A glutamine near the start of the Omegavirus minor tail protein sits where the two chains of this antibody Fv meet, touched by loops from both. The target sequence may represent just one domain of the protein.

Target: MIDRPVPQMVVVDHGTEAGIDWATCEAPLYGAINGYVRIPEGHPWHGLNYEEIYVEAPGGLTYSENGWIGFDTLHLGDYWPGMRQAGYGPPSFHDMEWDAGMVAEEARLLAQRVAEAAS

Starting antibody: VH: QVQLVQSGGGLVKPGGSLRLSCAASGFTISENLMSWIRQAPGKGLEWVSDIAKYDDNAEYADFVKGRLTISRDNVKNSMYLHMNSLRVEDTAVYYCARLQEGFDVWGQGTLVTVSA VL: EIVMTQSPGTLSLSPGETATLSCRASQMVREILLAWYQQRRGQAPRLLIYGASIRATDTPDRFRGSGSGTDFILTISRLEPEDFAVYYCQYHHHNRITFGQGTKLEIK

The two are predicted to dock like this:
Amino acid sequence: MIDRPVPQMVVVDHGTEAGIDWATCEAPLYGAINGYVRIPEGHPWHGLNYEEIYVEAPGGLTYSENGWIGFDTLHLGDYWPGMRQAGYGPPSFHDMEWDAGMVAEEARLLAQRVAEAAS
Amino acid sequence: QVQLVQSGGGLVKPGGSLRLSCAASGFTISENLMSWIRQAPGKGLEWVSDIAKYDDNAEYADFVKGRLTISRDNVKNSMYLHMNSLRVEDTAVYYCARLQEGFDVWGQGTLVTVSA
Amino acid sequence: EIVMTQSPGTLSLSPGETATLSCRASQMVREILLAWYQQRRGQAPRLLIYGASIRATDTPDRFRGSGSGTDFILTISRLEPEDFAVYYCQYHHHNRITFGQGTKLEIK
């Protein structure tokens, strides 16, 4: 059983990339999906606040708790279908229309970067 | 009509236990993130706990420290807050609420008084 | 942890006036995750605004939310007697839900 990055958020997908656990979770708002990566004990980033970690992620990191770091997908220019039901208009030409697979790919990329930073 | 109806409050001594109930109608409770929020007399709102959709995974505010447990009964379309080792500072009105883009449905509140 | 600080604590105004209520976050936050609630005396809270600026169902158009970053404003135009209540801002950050301490809007 994989420990959840965020206990109240349903895990949508998970795996291990370059020895680093990753997961995607259903955010409670707008049908969005967030991405998370577990920082192993002994890693230079273990226990750090996300503001102290310099790594590429969509919109930067916004989560660091329970041994996980993560990013959300609700930044300016991000679009999820649930935003339409919530009263936002359709996506603009320049919006990134996210889906769960795209978030999983970004989570795997983040896991690779975490693995590369180990030493 | 979408509604949350609460019950189960009362007076209890420190160290005591109590179970709060929150019955939903007009929507399926297991398909929504559900929360408990409390308000001490004359004070502001304070988040207590969430329960995940579909299963029993939950998150708690730091002050809870294992004393309060959230649960759900999908057959009764109801949510509960199991309260143990109660302290005087737990005296508050407890609300259940449904989270969508915000807390769009609230129960009427249940008063819990913890007094010697 | 993200702390939401509301000001003023109490605002005394008359019907017909405009109220401006402030909510400040301790760090940069996403406005799409910011909500406002009204609580009239003896009642449960009621959702007014979500996404910092989108009015919830049945919220009158005299209620307007704005802001970004760390500073958020609820403006209530043409105050009516039923608007004299306590107002809370709220933010949802991954695993945490945080309320401001409230602003009491009272009749002068």
């Amino acid at each position: 059983m994989i420990d959840r990055p965020v206990p109240q958020m349903v895990v949508v997908d998970h795996g291990t990339e370059a020895g680093i656990d990753w997961a995607t979770c259903e955010a409670p708002l707008y049908g969005a999906i967030n991405g998370y990566v577990r920082i192993p004990e002994g890693h230079p980033w273990h226990g750090l606040n996300y503001e102290e970690i310099y790594v590429e992620a969509p919109g930067g990191l916004t989560y660091s708790e329970n041994g996980w770091i993560g990013f959300d997908t609700l930044h300016l220019g991000d679009y999820w279908p649930g935003m339409r039901q919530a009263g936002y208009g359709p996506p603009s030409f320049h919006d990134m229309e996210w889906d769960a697979g795209m978030v999983a790919e970004e989570a795997r990329l983040l896991a690779q970067r975490v693995a590369e930073a180990a030493s | 009509q979408v509604q949350l109806v609460q019950s189960g409050g009362g007076l209890v001594k420190p160290g005591g236990s109590l179970r709060l109930s929150c019955a939903a109608s007009g929507f399926t409770i297991s398909e929504n993130l559900m929360s408990w929020i409390r308000q001490a007399p004359g004070k502001g709102l304070e988040w207590v706990s969430d329960i995940a959709k579909y299963d029993d995974n939950a998150e708690y505010a730091d002050f809870v420290k294992g004393r309060l447990t959230i649960s759900r009964d999908n057959v009764k379309n109801s949510m509960y807050l199991h309260m143990n080792s109660l302290r005087v500072e737990d005296t508050a009105v407890y609300y259940c609420a449904r989270l969508q883009e915000g807390f769009d449905v609230w129960g009427q509140g249940t008063l819990v008084t913890v007094s010697a | 942890e993200i702390v939401m600080t509301q000001s003023p604590g109490t605002l005394s105004l008359s019907p017909g006036e405009t109220a401006t209520l402030s909510c400040r976050a301790s760090q940069m936050v996403r406005e799409i995750l910011l909500a406002w609630y009204q609580q009239r005396r003896g009642q449960a809270p009621r959702l007014l605004i979500y996404g910092a600026s989108i009015r919830a169902t049945d919220t009158p158009d005299r209620f307007r939310g704005s802001g970004s970053g760390t500073d958020f404003i609820l403006t209530i135009s043409r105050l009516e007697p039923e608007d004299f209540a306590v107002y809370y801002c709220q933010y949802h950050h991954h695993n945490r839900i945080t309320f401001g301490q409230g602003t009491k809007l009272e009749i002068k």

Antibody residues are marked HC (heavy chain) or LC (light chain) and numbered sequentially along each chain; unmarked residues belong to the target. The glutamine is Q8, and the site extends across P28, L29 and Y30 to a loop carrying Y88. All structures and binding changes here come from computation, and none has been confirmed by measurement. Each variant is compared with the parent sequence, the best design so far.

What do HC N57Y, HC E101G and LC H93L do together? They are predicted to weaken binding sharply. The tyrosine reaches beyond R4 to M1 and P7, but the glycine gives up packing on Y30 and A86, and the leucine drops a hydrogen bond to the T62 backbone. No single mutation can be blamed.

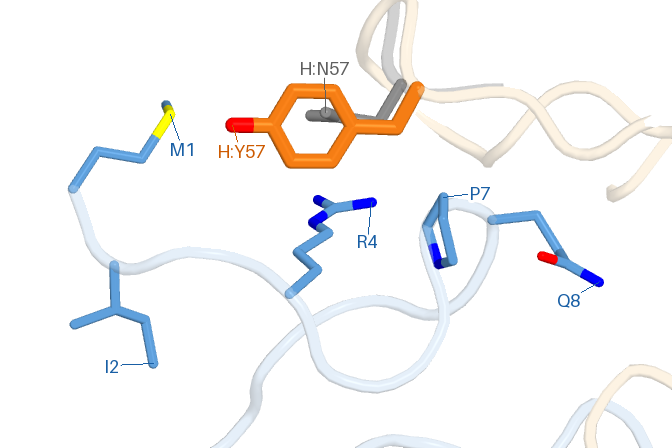
HC N57Y near M1, R4 and P7, with the old side chain gray, the new one orange and target residues blue. Only one of the repeated predictions is pictured each time, with dashes for its possible hydrogen bonds; the discussion ignores those that don't recur across predictions.

How does HC K53H fare? It ranks far worse. This CDR-H2 lysine forms a salt bridge with E26, whereas histidine offers only a hydrogen bond. Being shorter and mostly uncharged, histidine is probably a poor partner for the glutamate.

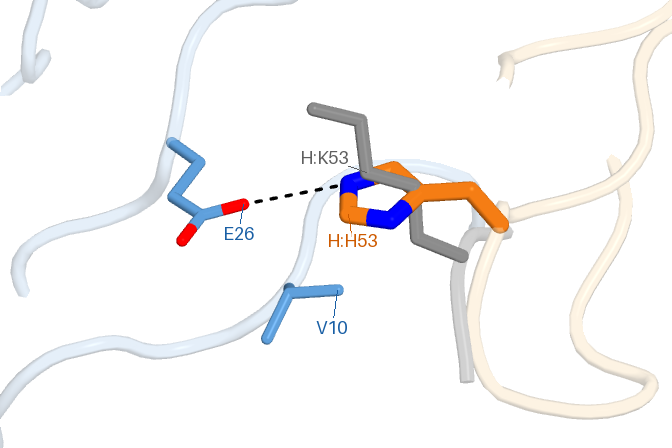
HC K53H beside V10 and E26.

What about LC N95H, in CDR-L3? The predicted loss of binding is large. Histidine keeps the contacts with Y63 and E65 and packs against V6 and Q8, but the backbone hydrogen bond to Q8 disappears. A ring may be too bulky to sit comfortably here.

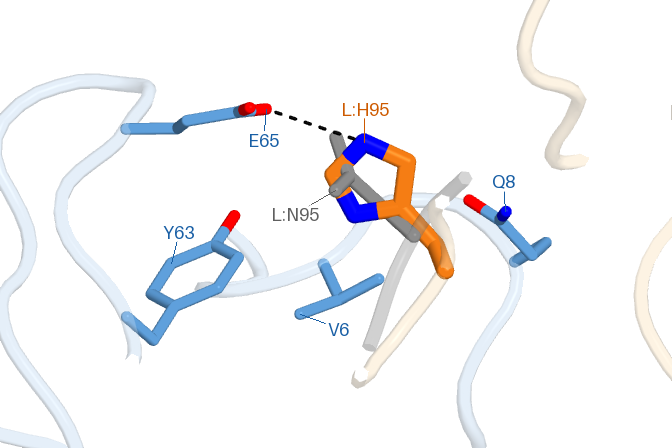
LC N95H among V6, Q8, Y63 and E65.

What happens with LC I54K, in CDR-L2? This mutation is predicted to strengthen binding. Lysine packs on Y88 as isoleucine does, and adds a hydrogen bond to the G87 backbone. A greasy stem with a polar tip seems to suit this loop, and the variant becomes the parent sequence.

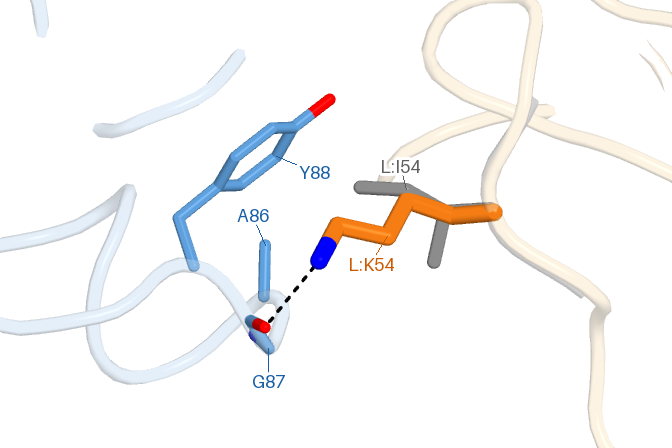
LC I54K next to A86, G87 and Y88.

What is the effect of combining HC Y54R, HC E59H and LC Q27K? The set is predicted to be neutral and is not kept. The arginine forms a salt bridge with E26, and the lysine trades a hydrogen bond to target Y50 for a salt bridge with E51. The histidine removes a negative charge near E65 and hydrogen bonds to Q8. Lost hydrogen bonds from CDR-L3 to Q8 and the T62 backbone may offset these gains.

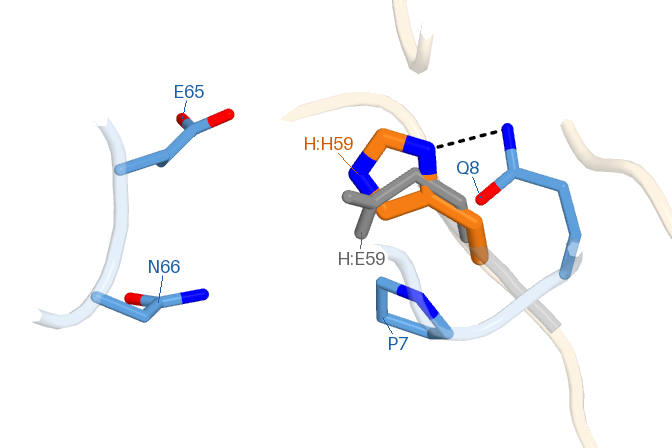
HC E59H with P7, Q8, E65 and N66.

How does HC E101A compare, in CDR-H3? It ranks about the same, so the parent sequence stands. Glutamate packs on Y30 and A86, while alanine only grazes L29 and Y30. The acidic side chain apparently contributes little overall.

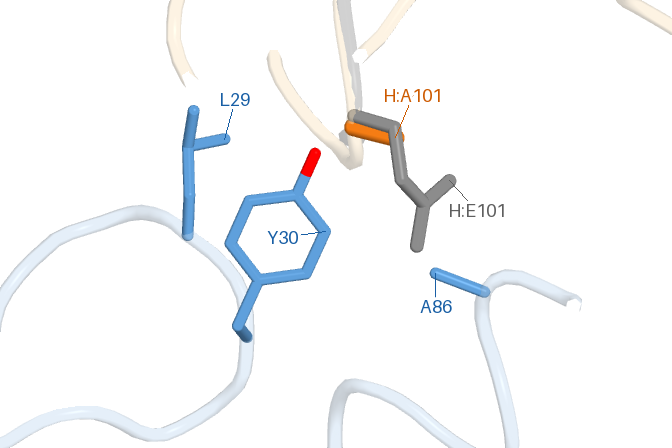
HC E101A near L29, Y30 and A86.

What does LC H92Y do? It is predicted to boost binding and is carried forward. Histidine at this CDR-L3 position contacts P28, while tyrosine covers L29 too. The larger ring plausibly buries more of this nonpolar patch, although LC R30 also rearranges and loses its salt bridge with D72.

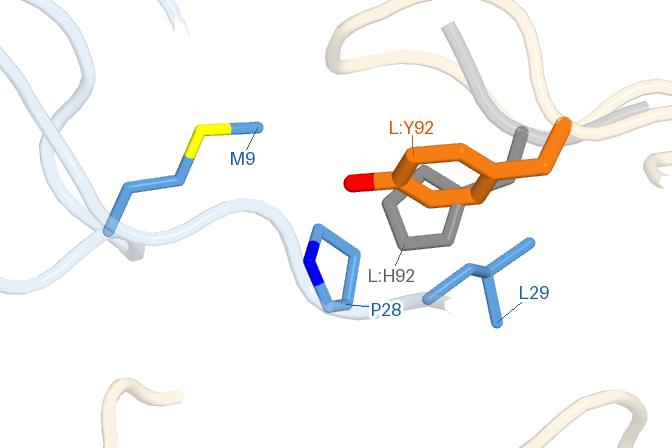
LC H92Y alongside M9, P28 and L29.

What comes of HC D50N, HC D55G and LC Y92K together? The variant ranks far worse, and no reliable binding pose emerges. In the parent sequence these positions hydrogen bond to Q8, pair with R4 and cover P28 and L29, respectively. Disturbing them all may be too much, but their separate effects are unknown.

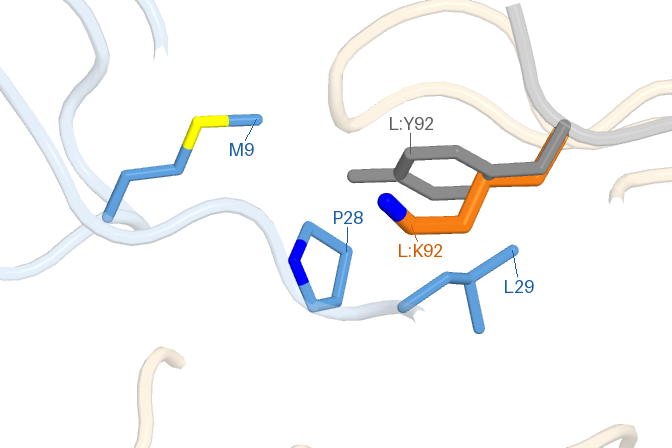
LC Y92K laid onto the earlier design's pose, near M9, P28 and L29.

How do HC E101A, HC G102N and HC F103Q work as a group? They are predicted to be beneficial, and all three join the parent sequence. The alanine keeps contact with Y30 but leaves A86. The asparagine and glutamine, at positions with no steady contact before, merely brush A86 and Q85, which hardly explains the gain. Since HC E101A alone is predicted neutral in an earlier background, its neighbors may matter, perhaps by reshaping CDR-H3.

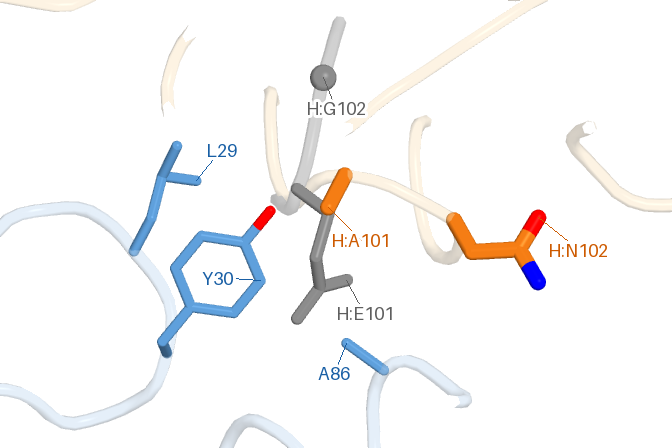
HC E101A and HC G102N near L29, Y30 and A86.

What follows from LC Y50F, LC H93N and LC N95S? Predicted binding is essentially unchanged, and the variant is set aside. The phenylalanine, a framework residue, still packs on A86 and Y88 but cannot hydrogen bond to the A86 backbone. The asparagine swaps T62 packing for a hydrogen bond to D72. The serine holds the backbone bond to Q8 while letting go of Y63 and E65.

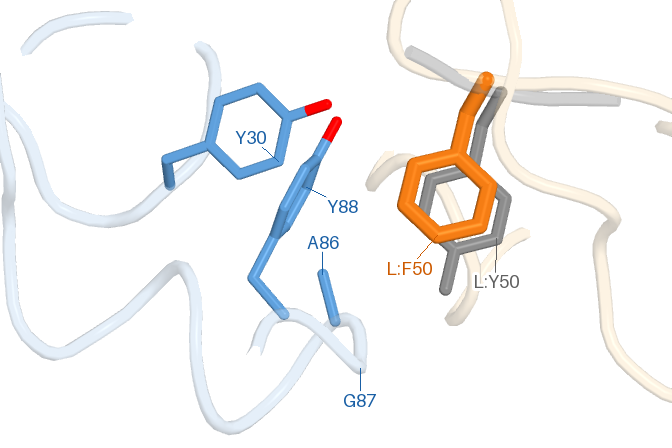
LC Y50F with Y30, A86, G87 and Y88.

And LC Y50I, LC G51Y and LC N95Y? This combination is predicted to diminish binding greatly. The isoleucine loses A86, and LC Y51 settles against Y88 as LC I32 loses touch with it. LC Y95 adds packing on V6, Q8 and P28 but lacks the backbone bond to Q8. That echoes LC N95H, though the ring cannot be singled out here.

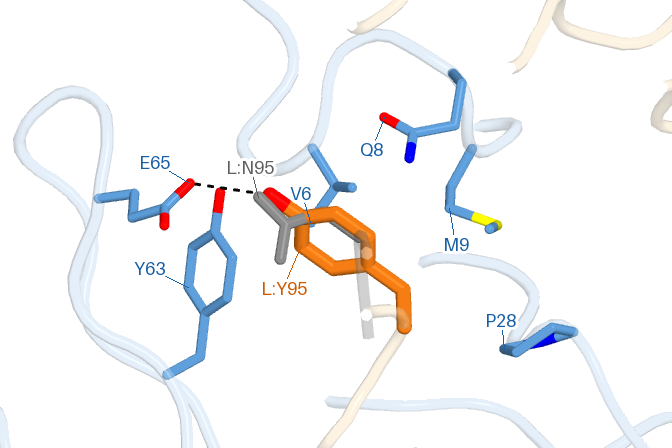
LC N95Y among V6, Q8, M9, P28, Y63 and E65.

Where do HC L33V, HC A58I and LC N95S land? They rank worse. Shortening the CDR-H1 leucine removes packing on P28 and most contact with Q8, while HC position 58 stays marginal to P7. The serine again gives up Y63 and E65, though it touches M9. Because serine also appears in a neutral variant, the valine is a reasonable but unproven suspect.

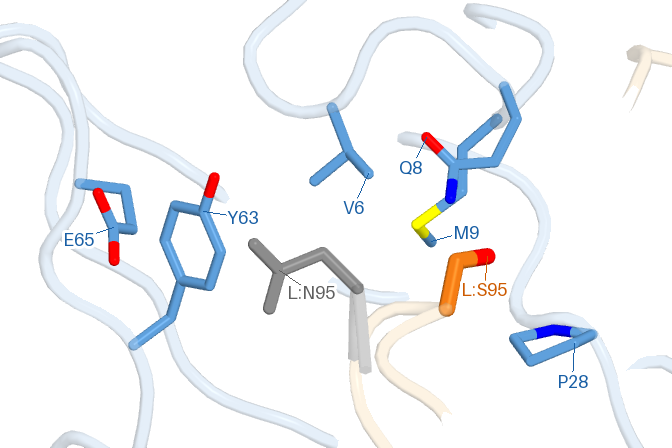
LC N95S with V6, Q8, M9, P28, Y63 and E65.

What does LC Y50F do alone? It is predicted to be neutral and is not adopted. The ring stays on A86 and Y88, and as the hydroxyl's bond to the A86 backbone goes, HC N102 forms one. That exchange may be why the hydroxyl is dispensable.

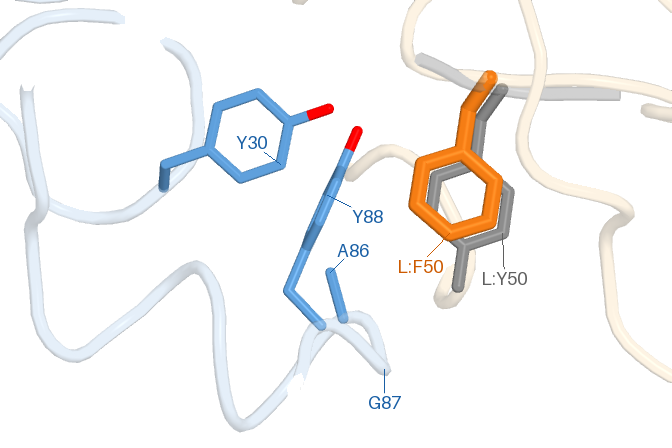
LC Y50F on its own, beside Y30, A86, G87 and Y88.

How does HC A52L turn out? It is predicted to be strongly deleterious. Alanine lies against Q8, and leucine reaches M9 as well, but its CDR-H2 neighbors lose packing on P7 and V10 and a hydrogen bond to Q8. The extra bulk probably wedges the surfaces apart.

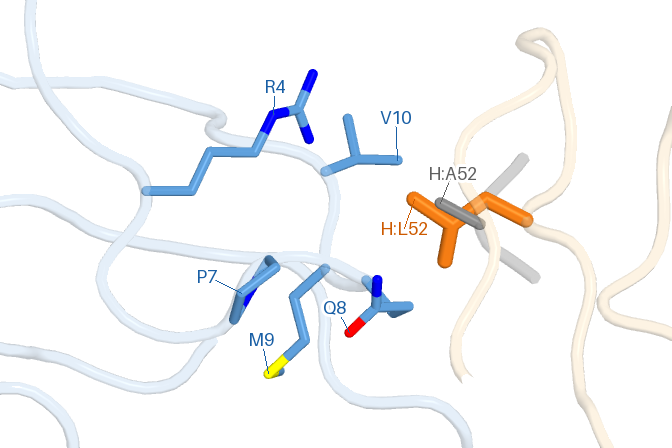
HC A52L near R4, P7, Q8, M9 and V10.

What about HC D50S, in the same loop? The ranking hardly moves, and the parent sequence is retained. Serine still touches Q8 but lacks the aspartate's hydrogen bond, suggesting that a close fit matters more here than that bond.

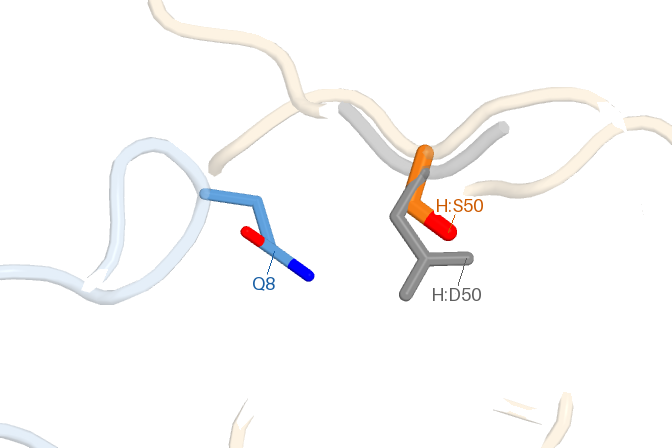
HC D50S beside Q8.

What is the result of LC L33Y, in CDR-L1? It ranks far worse, and the modeled complex is too uncertain to interpret. The leucine nestles among L29, Y30 and L74, a hydrophobic pocket that may have no room for a long, hydroxyl-tipped ring.

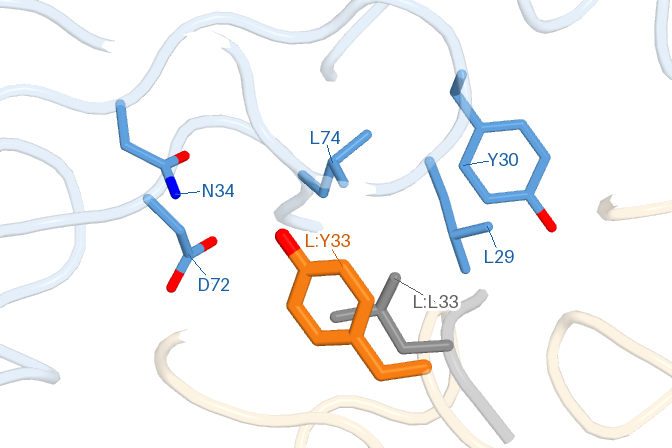
LC L33Y laid onto the earlier design's pose, among L29, Y30, N34, D72 and L74.

The best design overall carries LC I54K, LC H92Y, HC E101A, HC G102N and HC F103Q. It is predicted to bind much more strongly than the starting antibody, with a confidently modeled interface.

Final antibody: VH: QVQLVQSGGGLVKPGGSLRLSCAASGFTISENLMSWIRQAPGKGLEWVSDIAKYDDNAEYADFVKGRLTISRDNVKNSMYLHMNSLRVEDTAVYYCARLQANQDVWGQGTLVTVSA VL: EIVMTQSPGTLSLSPGETATLSCRASQMVREILLAWYQQRRGQAPRLLIYGASKRATDTPDRFRGSGSGTDFILTISRLEPEDFAVYYCQYYHHNRITFGQGTKLEIK

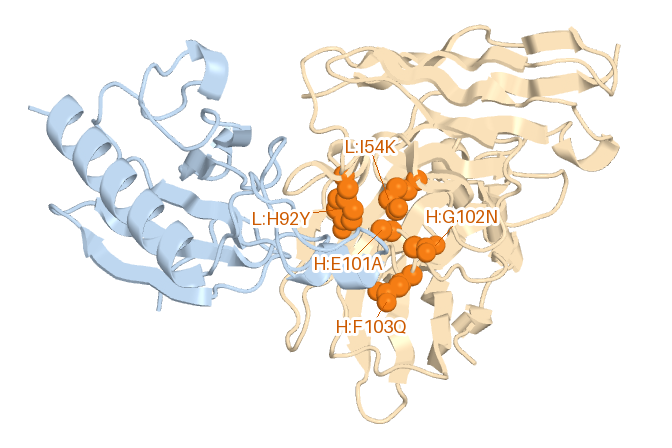
The final complex, with the target pale blue, the antibody pale orange and side chains that differ from the start as orange spheres.

So what does this target want? Around Q8, the predictions favor a snug fit: alanine at HC 52, a compact polar residue at HC 50 and LC 95, and probably leucine at HC 33. On the nonpolar patch they favor tyrosine at LC 92 over P28 and L29, and leucine at LC 33, next to LC I32 on Y30. The A86 to Y88 loop suits an aromatic ring at LC 50 and lysine at LC 54. In CDR-H3, alanine, asparagine and glutamine at HC 101 to 103 are favored as a set.

The predictions also favor lysine at HC 53, opposite E26. HC D55 pairs with R4, LC R96 with E65 and LC H94 with Y36 and T62, though none is tested alone. Extra salt bridges do not guarantee a predicted gain, and the main thing to avoid is added bulk at HC 52, LC 33 or LC 95.